Interviewer: What surface does this minibinder cover?

Designer: It lies across strands and neighbouring loops of a copper(I)-binding protein from Oceanospirillaceae. All structures and binding outcomes here are computed predictions, not laboratory measurements.

Interviewer: The target sequence is: MKRALATLTTLLLASSLQAADVDVVEPYARATAPGQMNSAAFMQLTNKGDATRLTGASSSAAEVVELHTHQHDQGVMRMRQVEAIDLPANETTTLAPGGLHIMLIGLPQPLAAGSSIELNLEFEDGDTRTLQVPVQMVMPGGMSHGNNSHNMQN

The 89-residue binder starts as: SREEIARYFREVRIKYYRRIWEQLNEQPPESEEAERLFGELYKEFLRSNNRLRRQYEREGRVPTEEERRRIERFFERMIERYRRRLERL

This is the structural model for those sequences.
């Protein structure tokens, strides 16, 4: 008598752990000037999937990490915290000096050029990404142009 | 409690670190001297916040609402003094 087997199973589908389809391109963090207790991180976020949002970030290199933007308001650039950064489908969103950025508040240690920090990104549907982010001197286009950039670098 | 005192003064530290960073980006330093003034502001703020925290820790109590408003005015005046110094450079 043969019997029968137990079949099996089909376990094939637990693909529930799909990461958001967002590539992080060229991440970097600004090295700190003497005495500064904050910095910022920048990157490009290329979304190859459905629209989503970057909803938060964290790092052991800072006490608080916030998402910020600059807005023009009556001729003045102002920074504002935002709750999320929209990442439209099939677009690249740029976080750069003078625009959207990730603010690093309360640095227990200065960020030295040539080092790196860990940065964790959180997305709208709970996906996360962990990055190693090089710390770099931000060159003249980062804070201001002209003579001021040379004075601020060092 | 000591935990409540520490949490309040940490919240103040984060609030004013953010506020100083906002000032730096609204008026970027134009010279090495201006850059040093921002560093001095961060240091003076941190020393004052720690001194206040230690005072309340010795008294064993959190600041009252009125005292919190005085602490905020103190730090806003500090930032404004540095802003004026930066403008005169």
């Amino acid at each position: 008598m043969k019997r029968a087997l137990a079949t099996l199973t089909t376990l094939l589908l637990a693909s529930s752990l799909q990461a958001a389809d967002v590539d992080v391109v060229e991440p970097y963090a600004r090295a700190t000037a003497p005495g500064q207790m904050n910095s910022a991180a920048f990157m490009q976020l290329t979304n190859k999937g459905d629209a989503t949002r970057l909803t938060g970030a964290s790092s052991s290199a800072a006490e608080v990490v916030e998402l910020h933007t600059h807005q023009h308001d009556q001729g003045v650039m102002r920074m504002r915290q935002v709750e999320a950064i929209d990442l439209p489908a099939n677009e690249t969103t740029t976080l750069a000096p003078g625009g959207l950025h990730i603010m690093l508040i309360g640095l227990p240690q200065p960020l030295a050029a040539g080092s790196s920090i860990e940065l964790n990104l959180e997305f709208e549907d709970g996906d996360t990404r962990t990055l190693q982010v090089p710390v770099q001197m931000v060159m003249p286009g980062g804070m201001s142009h002209g003579n001021n950039s040379h004075n601020m670098q060092n | 409690s000591r935990e409540e005192i520490a949490r309040y003064f940490r919240e103040v530290r984060i609030k004013y670190y953010r506020r100083i960073w906002e000032q730096l980006n609204e008026q970027p330093p134009e010279s090495e001297e201006a850059e040093r003034l921002f560093g001095e502001l961060y240091k003076e703020f941190l020393r004052s916040n720690n001194r206040l925290r230690r005072q309340y820790e010795r008294e064993g109590r959190v600041p009252t609402e009125e005292e919190r408003r005085r602490i905020e005015r103190f730090f806003e005046r500090m930032i404004e003094r540095y802003r004026r110094r930066l403008e005169r450079l």

What holds them together?

Designer: Mostly the binder's first helix. Arg10 and Arg13 form salt bridges with target Glu63, and Arg18 with target Glu66. Ile14, Tyr17 and Trp21 cover a patch including the target's Met37, Val64, Met79, Met103 and Ile105. From the second helix, Tyr42 rests against target Gly35, Gln36 and Met37.

Interviewer: How does N25Q+E30R fare?

Designer: It is strongly disfavored by the calculation. In the parent sequence, loop residue Asn25 touches target Met79, while Glu30 has no stable partner. The mutant cannot be placed reliably, so neither edit can be singled out.

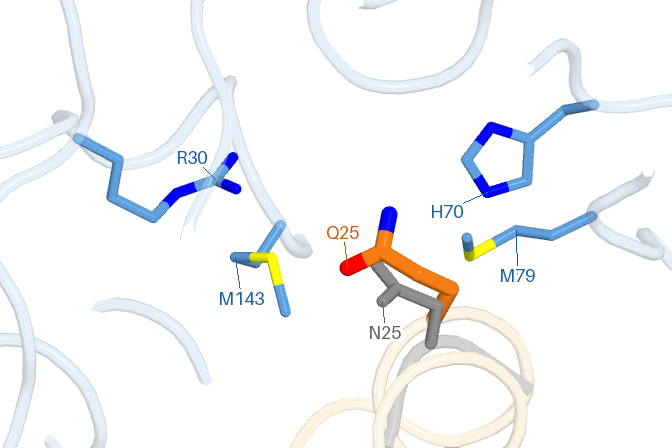
N25Q is overlaid on the earlier pose, with the old side chain gray, the new one orange, and target Arg30, His70, Met79 and Met143 blue. Dashes in these pictures mark polar contacts in a single prediction; the description keeps to bonds found in a majority of the models.

Interviewer: And E22W+P29M?

Designer: Far inferior by the score. Binder Glu22 only grazes target Met79, and binder Pro29 has no lasting contact, so the contacts do not explain why the mutant's placement becomes uncertain.

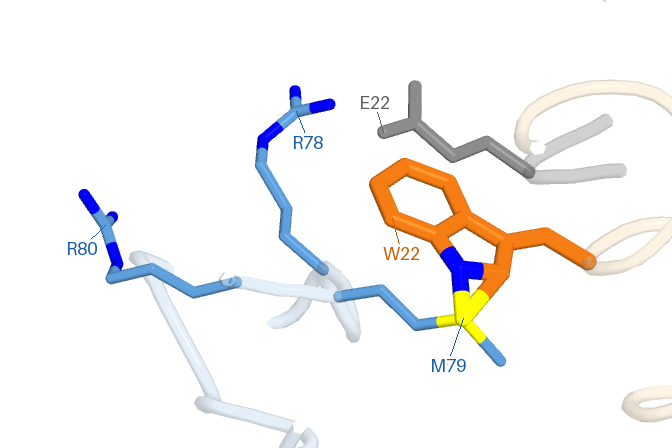
E22W is shown with target Arg78, Met79 and Arg80.

Interviewer: What about E26G?

Designer: The score is essentially unchanged, and the parent sequence stays. The binder shifts, trading this loop position's faint contacts with target Met77 and Arg78 for faint ones around target Arg30 and His70.

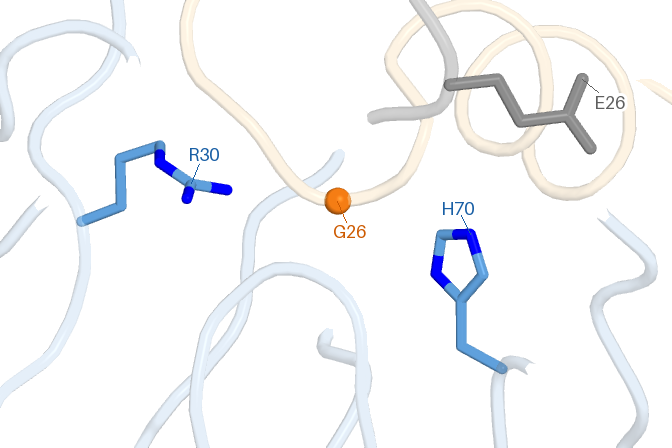
E26G appears near target Arg30 and His70, with the old binder overlaid on the new pose.

Interviewer: What does E30R do alone?

Designer: It is far superior by the score and becomes the parent sequence. The arginine merely brushes target Pro140 and Gly141, but the binder resettles: Trp21 packs against and hydrogen-bonds to target His101, and Glu22 meets target His68. The benefit may therefore be indirect. This also implicates N25Q in the earlier pair.

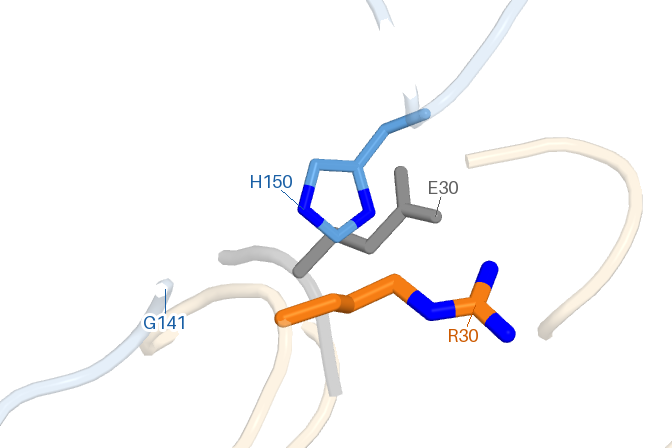
E30R appears near target Gly141 and His150, with the old binder overlaid on the new pose.

Interviewer: And A6E?

Designer: The calculation is indifferent, so Ala6 stays. Neither side chain at this first-helix position engages the target.

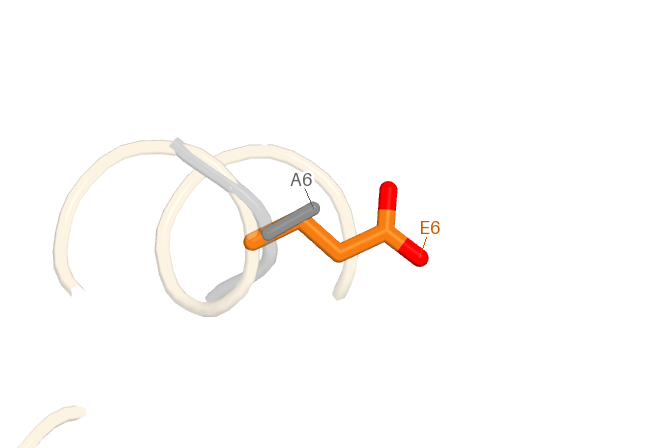
A6E is shown with no target residue nearby.

Interviewer: How about L89I?

Designer: It scores about level and is not kept. The binder's terminal residue has no stable contact either way, although Glu35 gains a backbone hydrogen bond with target Gln36.

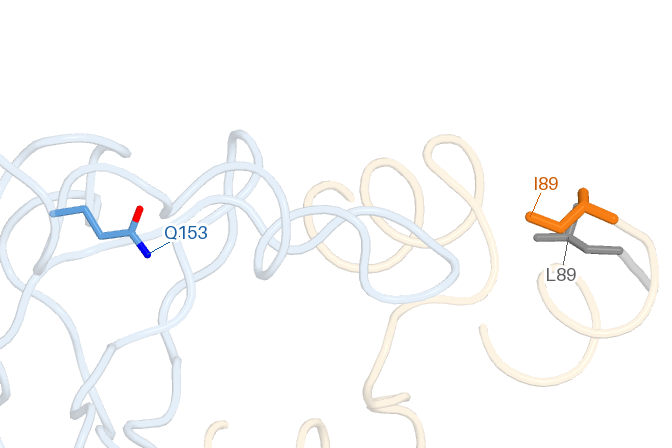
L89I is shown with target Gln153.

Interviewer: What happens with R18I+E32V?

Designer: The calculation heavily disfavors it. Ile18 still touches target Ile105 but cannot form the salt bridge to target Glu66. In the second helix, Val32 loses a glancing contact with target Pro140. The binder shifts, and Trp21's hydrogen bond disappears. The missing salt bridge is the likelier cause, though neither edit is isolated.

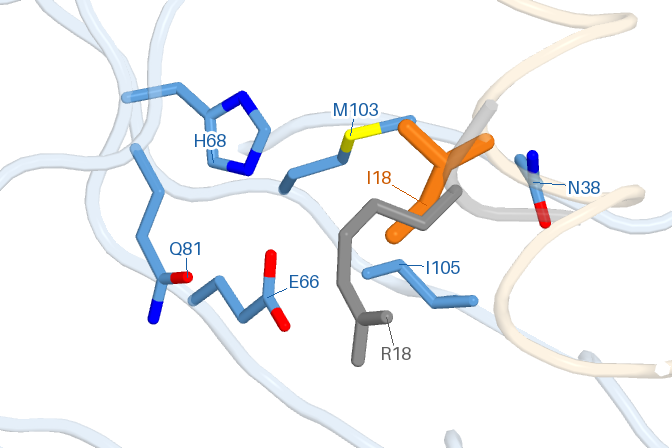
R18I is shown with target residues including Glu66, Met103 and Ile105.

Interviewer: And N25E+R30K?

Designer: This mutant is inferior by the score. Glu25 gains a salt bridge with the target's Arg30, but binder Lys30 finds no partner, and in the shifted pose Trp21 leaves target His101. A new charge pair need not improve the whole interface.

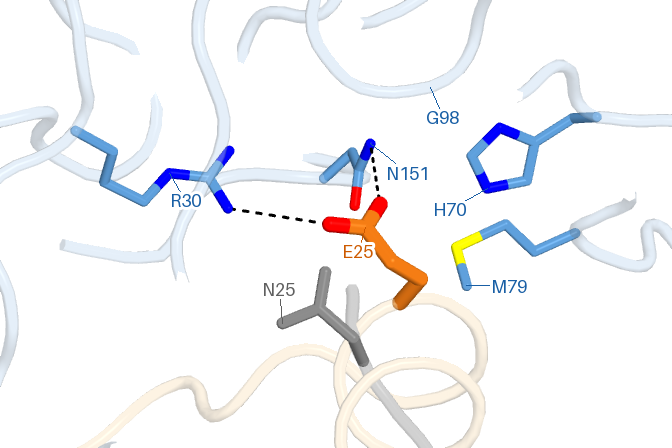
N25E is shown with target residues including Arg30, His70 and Met79.

Interviewer: What does E26G do in the current parent sequence?

Designer: Here the calculation disfavors it. Glu26 has a backbone hydrogen bond with target Arg30, whereas Gly26 only skims target His70 and Met79. Despite some new contacts elsewhere, Arg18 loses its packing against target Glu66 and Ile105.

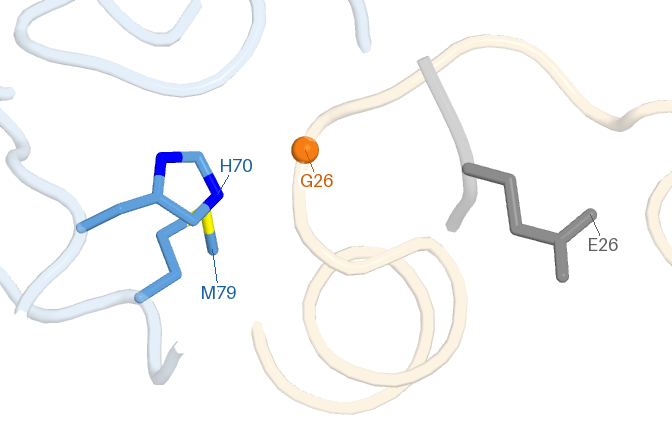
E26G appears near target His70 and Met79, with the old binder overlaid on the new pose.

Interviewer: And E26G+F38I?

Designer: The pair is superior by the score, and both edits join the parent sequence. Gly26 keeps the backbone hydrogen bond with target Arg30, and Ile38, in the second helix, lies against target Gln36 as phenylalanine does. Asn25 gains a hydrogen bond to that glutamine, and Pro28 reaches target Pro97 and Gly142. Since E26G alone loses ground, F38I makes the difference in this background, perhaps because a smaller side chain lets the flexible loop settle.

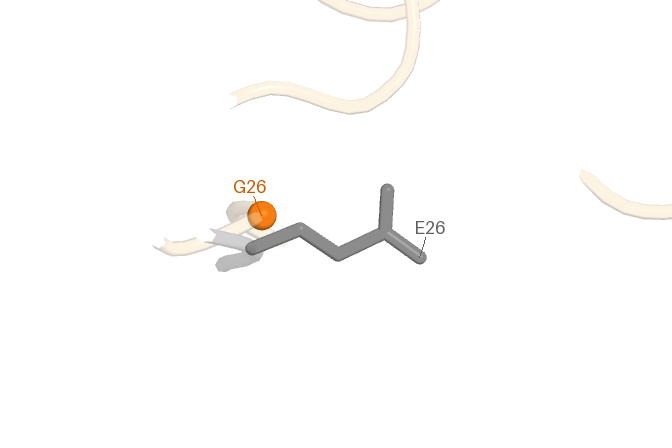
E26G is shown with no target residue close enough to draw.

Interviewer: How does Y17I+P28L compare?

Designer: By the score, it is far inferior. Ile17 retains the backbone hydrogen bond with target Asn38 but lacks the tyrosine's contact with target Gly106. Leu28 still meets target Pro97 and adds a backbone hydrogen bond with target Arg30, while binder Asn25 and Gln27 lose hydrogen bonds. Either edit could be responsible.

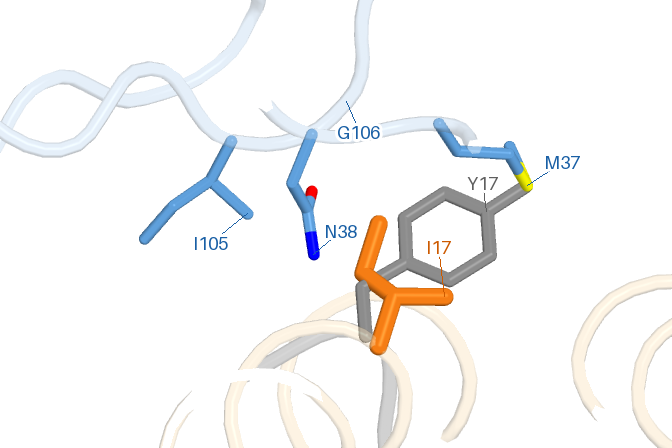
Y17I is shown with target Met37, Asn38, Ile105 and Gly106.

Interviewer: What about G26I+Y42V?

Designer: Strongly disfavored by the calculation, with no dependable placement. In the parent sequence, Gly26 bonds to target Arg30, and Tyr42 lies along target Gln36 to Asn38, hydrogen-bonding to the latter. Valine lacks that reach and hydroxyl, and isoleucine restricts the backbone, so both may contribute.

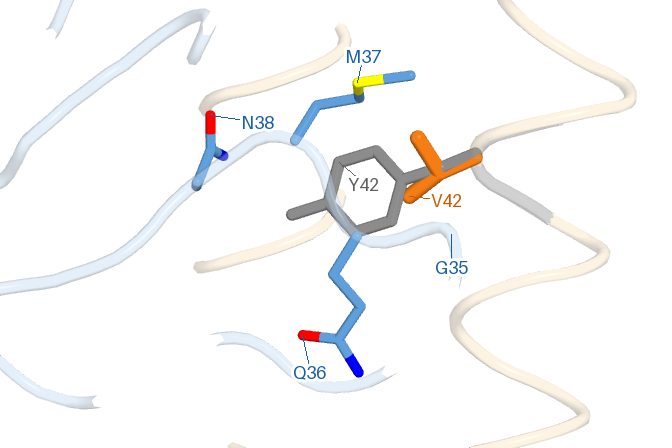
Y42V is overlaid on the earlier pose beside target Gly35, Gln36, Met37 and Asn38.

Interviewer: And Q27H+R30K?

Designer: It is inferior by the score. His27 gains a hydrogen bond to target Arg30 but gives up glutamine's contact with target Met79 and backbone pairing with target Gly98. Binder Lys30 grazes target Pro140 much as arginine does. Both mutants containing R30K fall behind, so histidine cannot take all the blame.

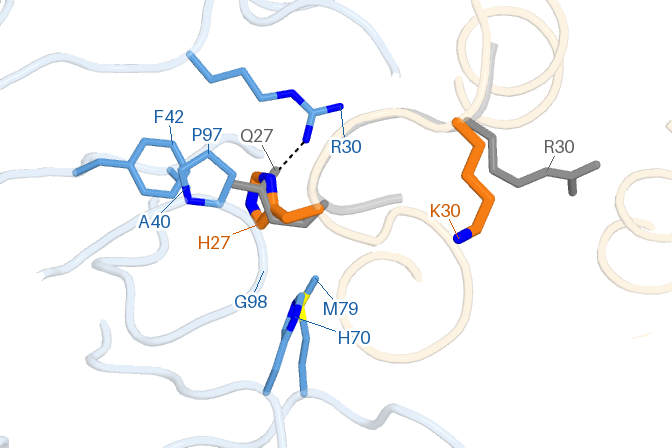
Q27H+R30K is shown with target residues including Arg30, Phe42, Met79 and Gly98.

Interviewer: What comes of R53K?

Designer: Roughly a tie by the score, so Arg53 stays. This second-helix position keeps its charge and has no lasting target contact in either form.

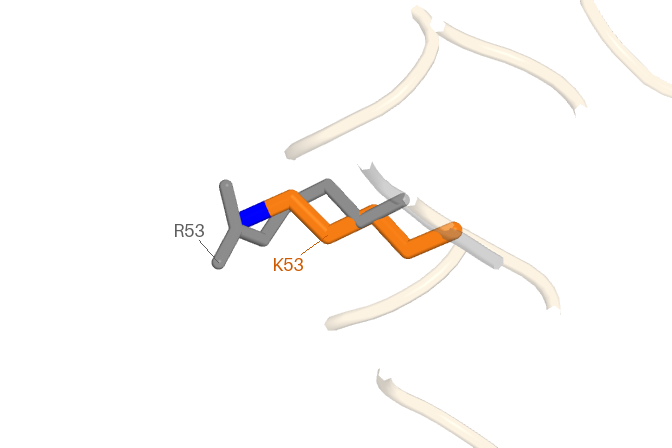
R53K is shown with no target residue nearby.

Interviewer: And P28L alone?

Designer: The calculation has no clear preference, and Pro28 stays. Leucine keeps target Pro97 and swaps target Gly142 for Gly98, while neighbouring loop contacts rearrange. That tolerance points to Y17I as the main liability in Y17I+P28L.

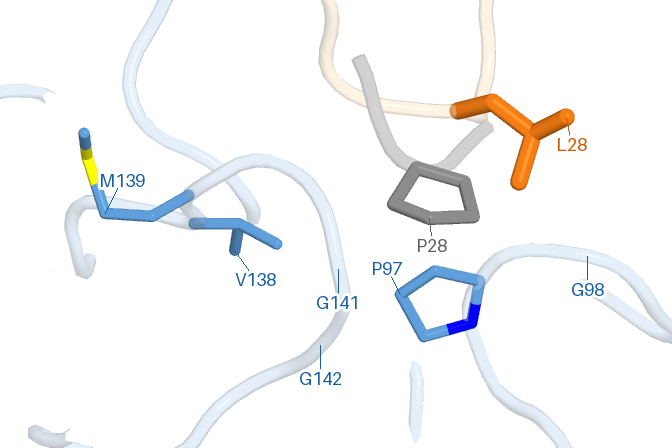
P28L is shown with target residues including Pro97, Gly98 and Gly142.

Interviewer: How does I14Y fare?

Designer: It is disfavored by the calculation. Tyr14 adds a hydrogen bond to target Glu63 but loses target Ile105, and binder Arg10 loses its salt bridge. The larger ring probably fits this spot less well than compact, nonpolar isoleucine.

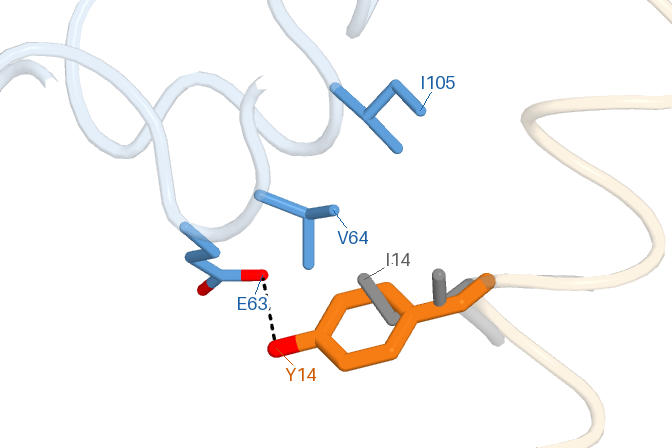
I14Y is shown with target Glu63, Val64 and Ile105.

Interviewer: And R13H?

Designer: That single edit is far inferior by the score, leaving the binder's position uncertain. Histidine is shorter than arginine and mostly neutral, so it probably cannot sustain the salt bridge with target Glu63.

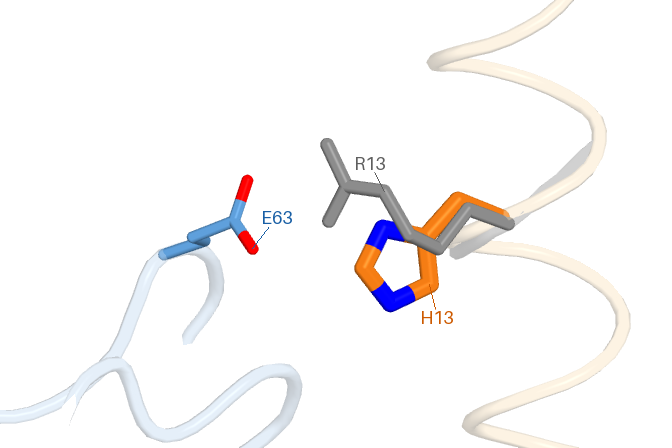
R13H is overlaid on the earlier pose beside target Glu63.

Interviewer: What about P29E+S31V?

Designer: The calculation disfavors it by a wide margin. Pro29 nestles against target Arg30, Val138 and Pro140 and pairs backbones with target Gly141, while Ser31 brushes target Pro140. Neither replacement holds a contact, and binder Asn25 and Gly26 lose hydrogen bonds. Losing proline's rigidity may loosen the loop, though the edits are not separated.

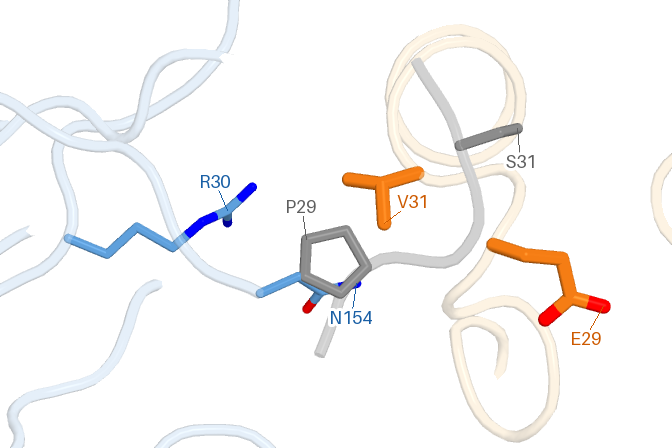
P29E+S31V appears near target Arg30 and Asn154, with the old binder overlaid on the new pose.

Interviewer: Which design is best overall?

Designer: The one carrying E26G+E30R+F38I, which is far superior to the start by the score and has a confidently predicted interface. Its sequence is: SREEIARYFREVRIKYYRRIWEQLNGQPPRSEEAERLIGELYKEFLRSNNRLRRQYEREGRVPTEEERRRIERFFERMIERYRRRLERL

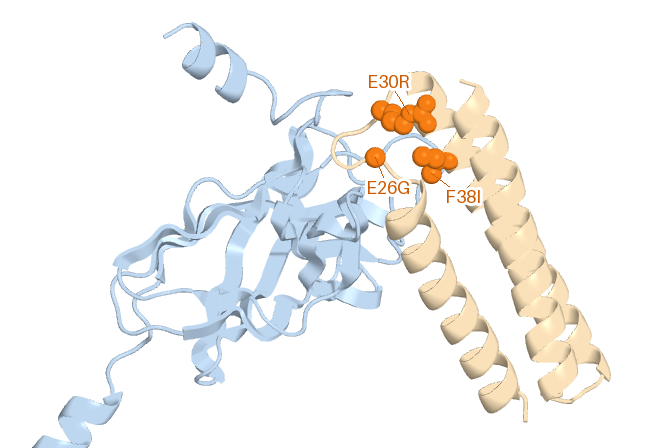
The final complex shows the target in pale blue and the binder in pale orange, with side chains that differ from the start as orange spheres.

Interviewer: What does this target want from a binder?

Designer: The predictions favor a helix with long, positive side chains at binder positions 10, 13 and 18, facing target Glu63 and Glu66. Alongside them, they favor compact Ile14 and aromatic Tyr17 and Trp21 over the target's methionine-rich patch, with the tryptophan hydrogen-bonding to target His101.

In the binder's loop, they favor Asn25, Gln27 and Pro29 for hydrogen bonds and close packing, and arginine at position 30 despite its light contact. Gly26 is favored only together with Ile38, which joins Tyr42 against the target's stretch from Gln36 to Asn38.

The predictions argue against a bulky ring at binder position 14 or histidine at 13. Less directly, from paired edits, they argue against removing Arg18's charge, shrinking Tyr17 or Tyr42, lengthening Asn25 or replacing Pro29. The edits at binder positions 6, 28, 53 and 89 make little predicted difference on their own.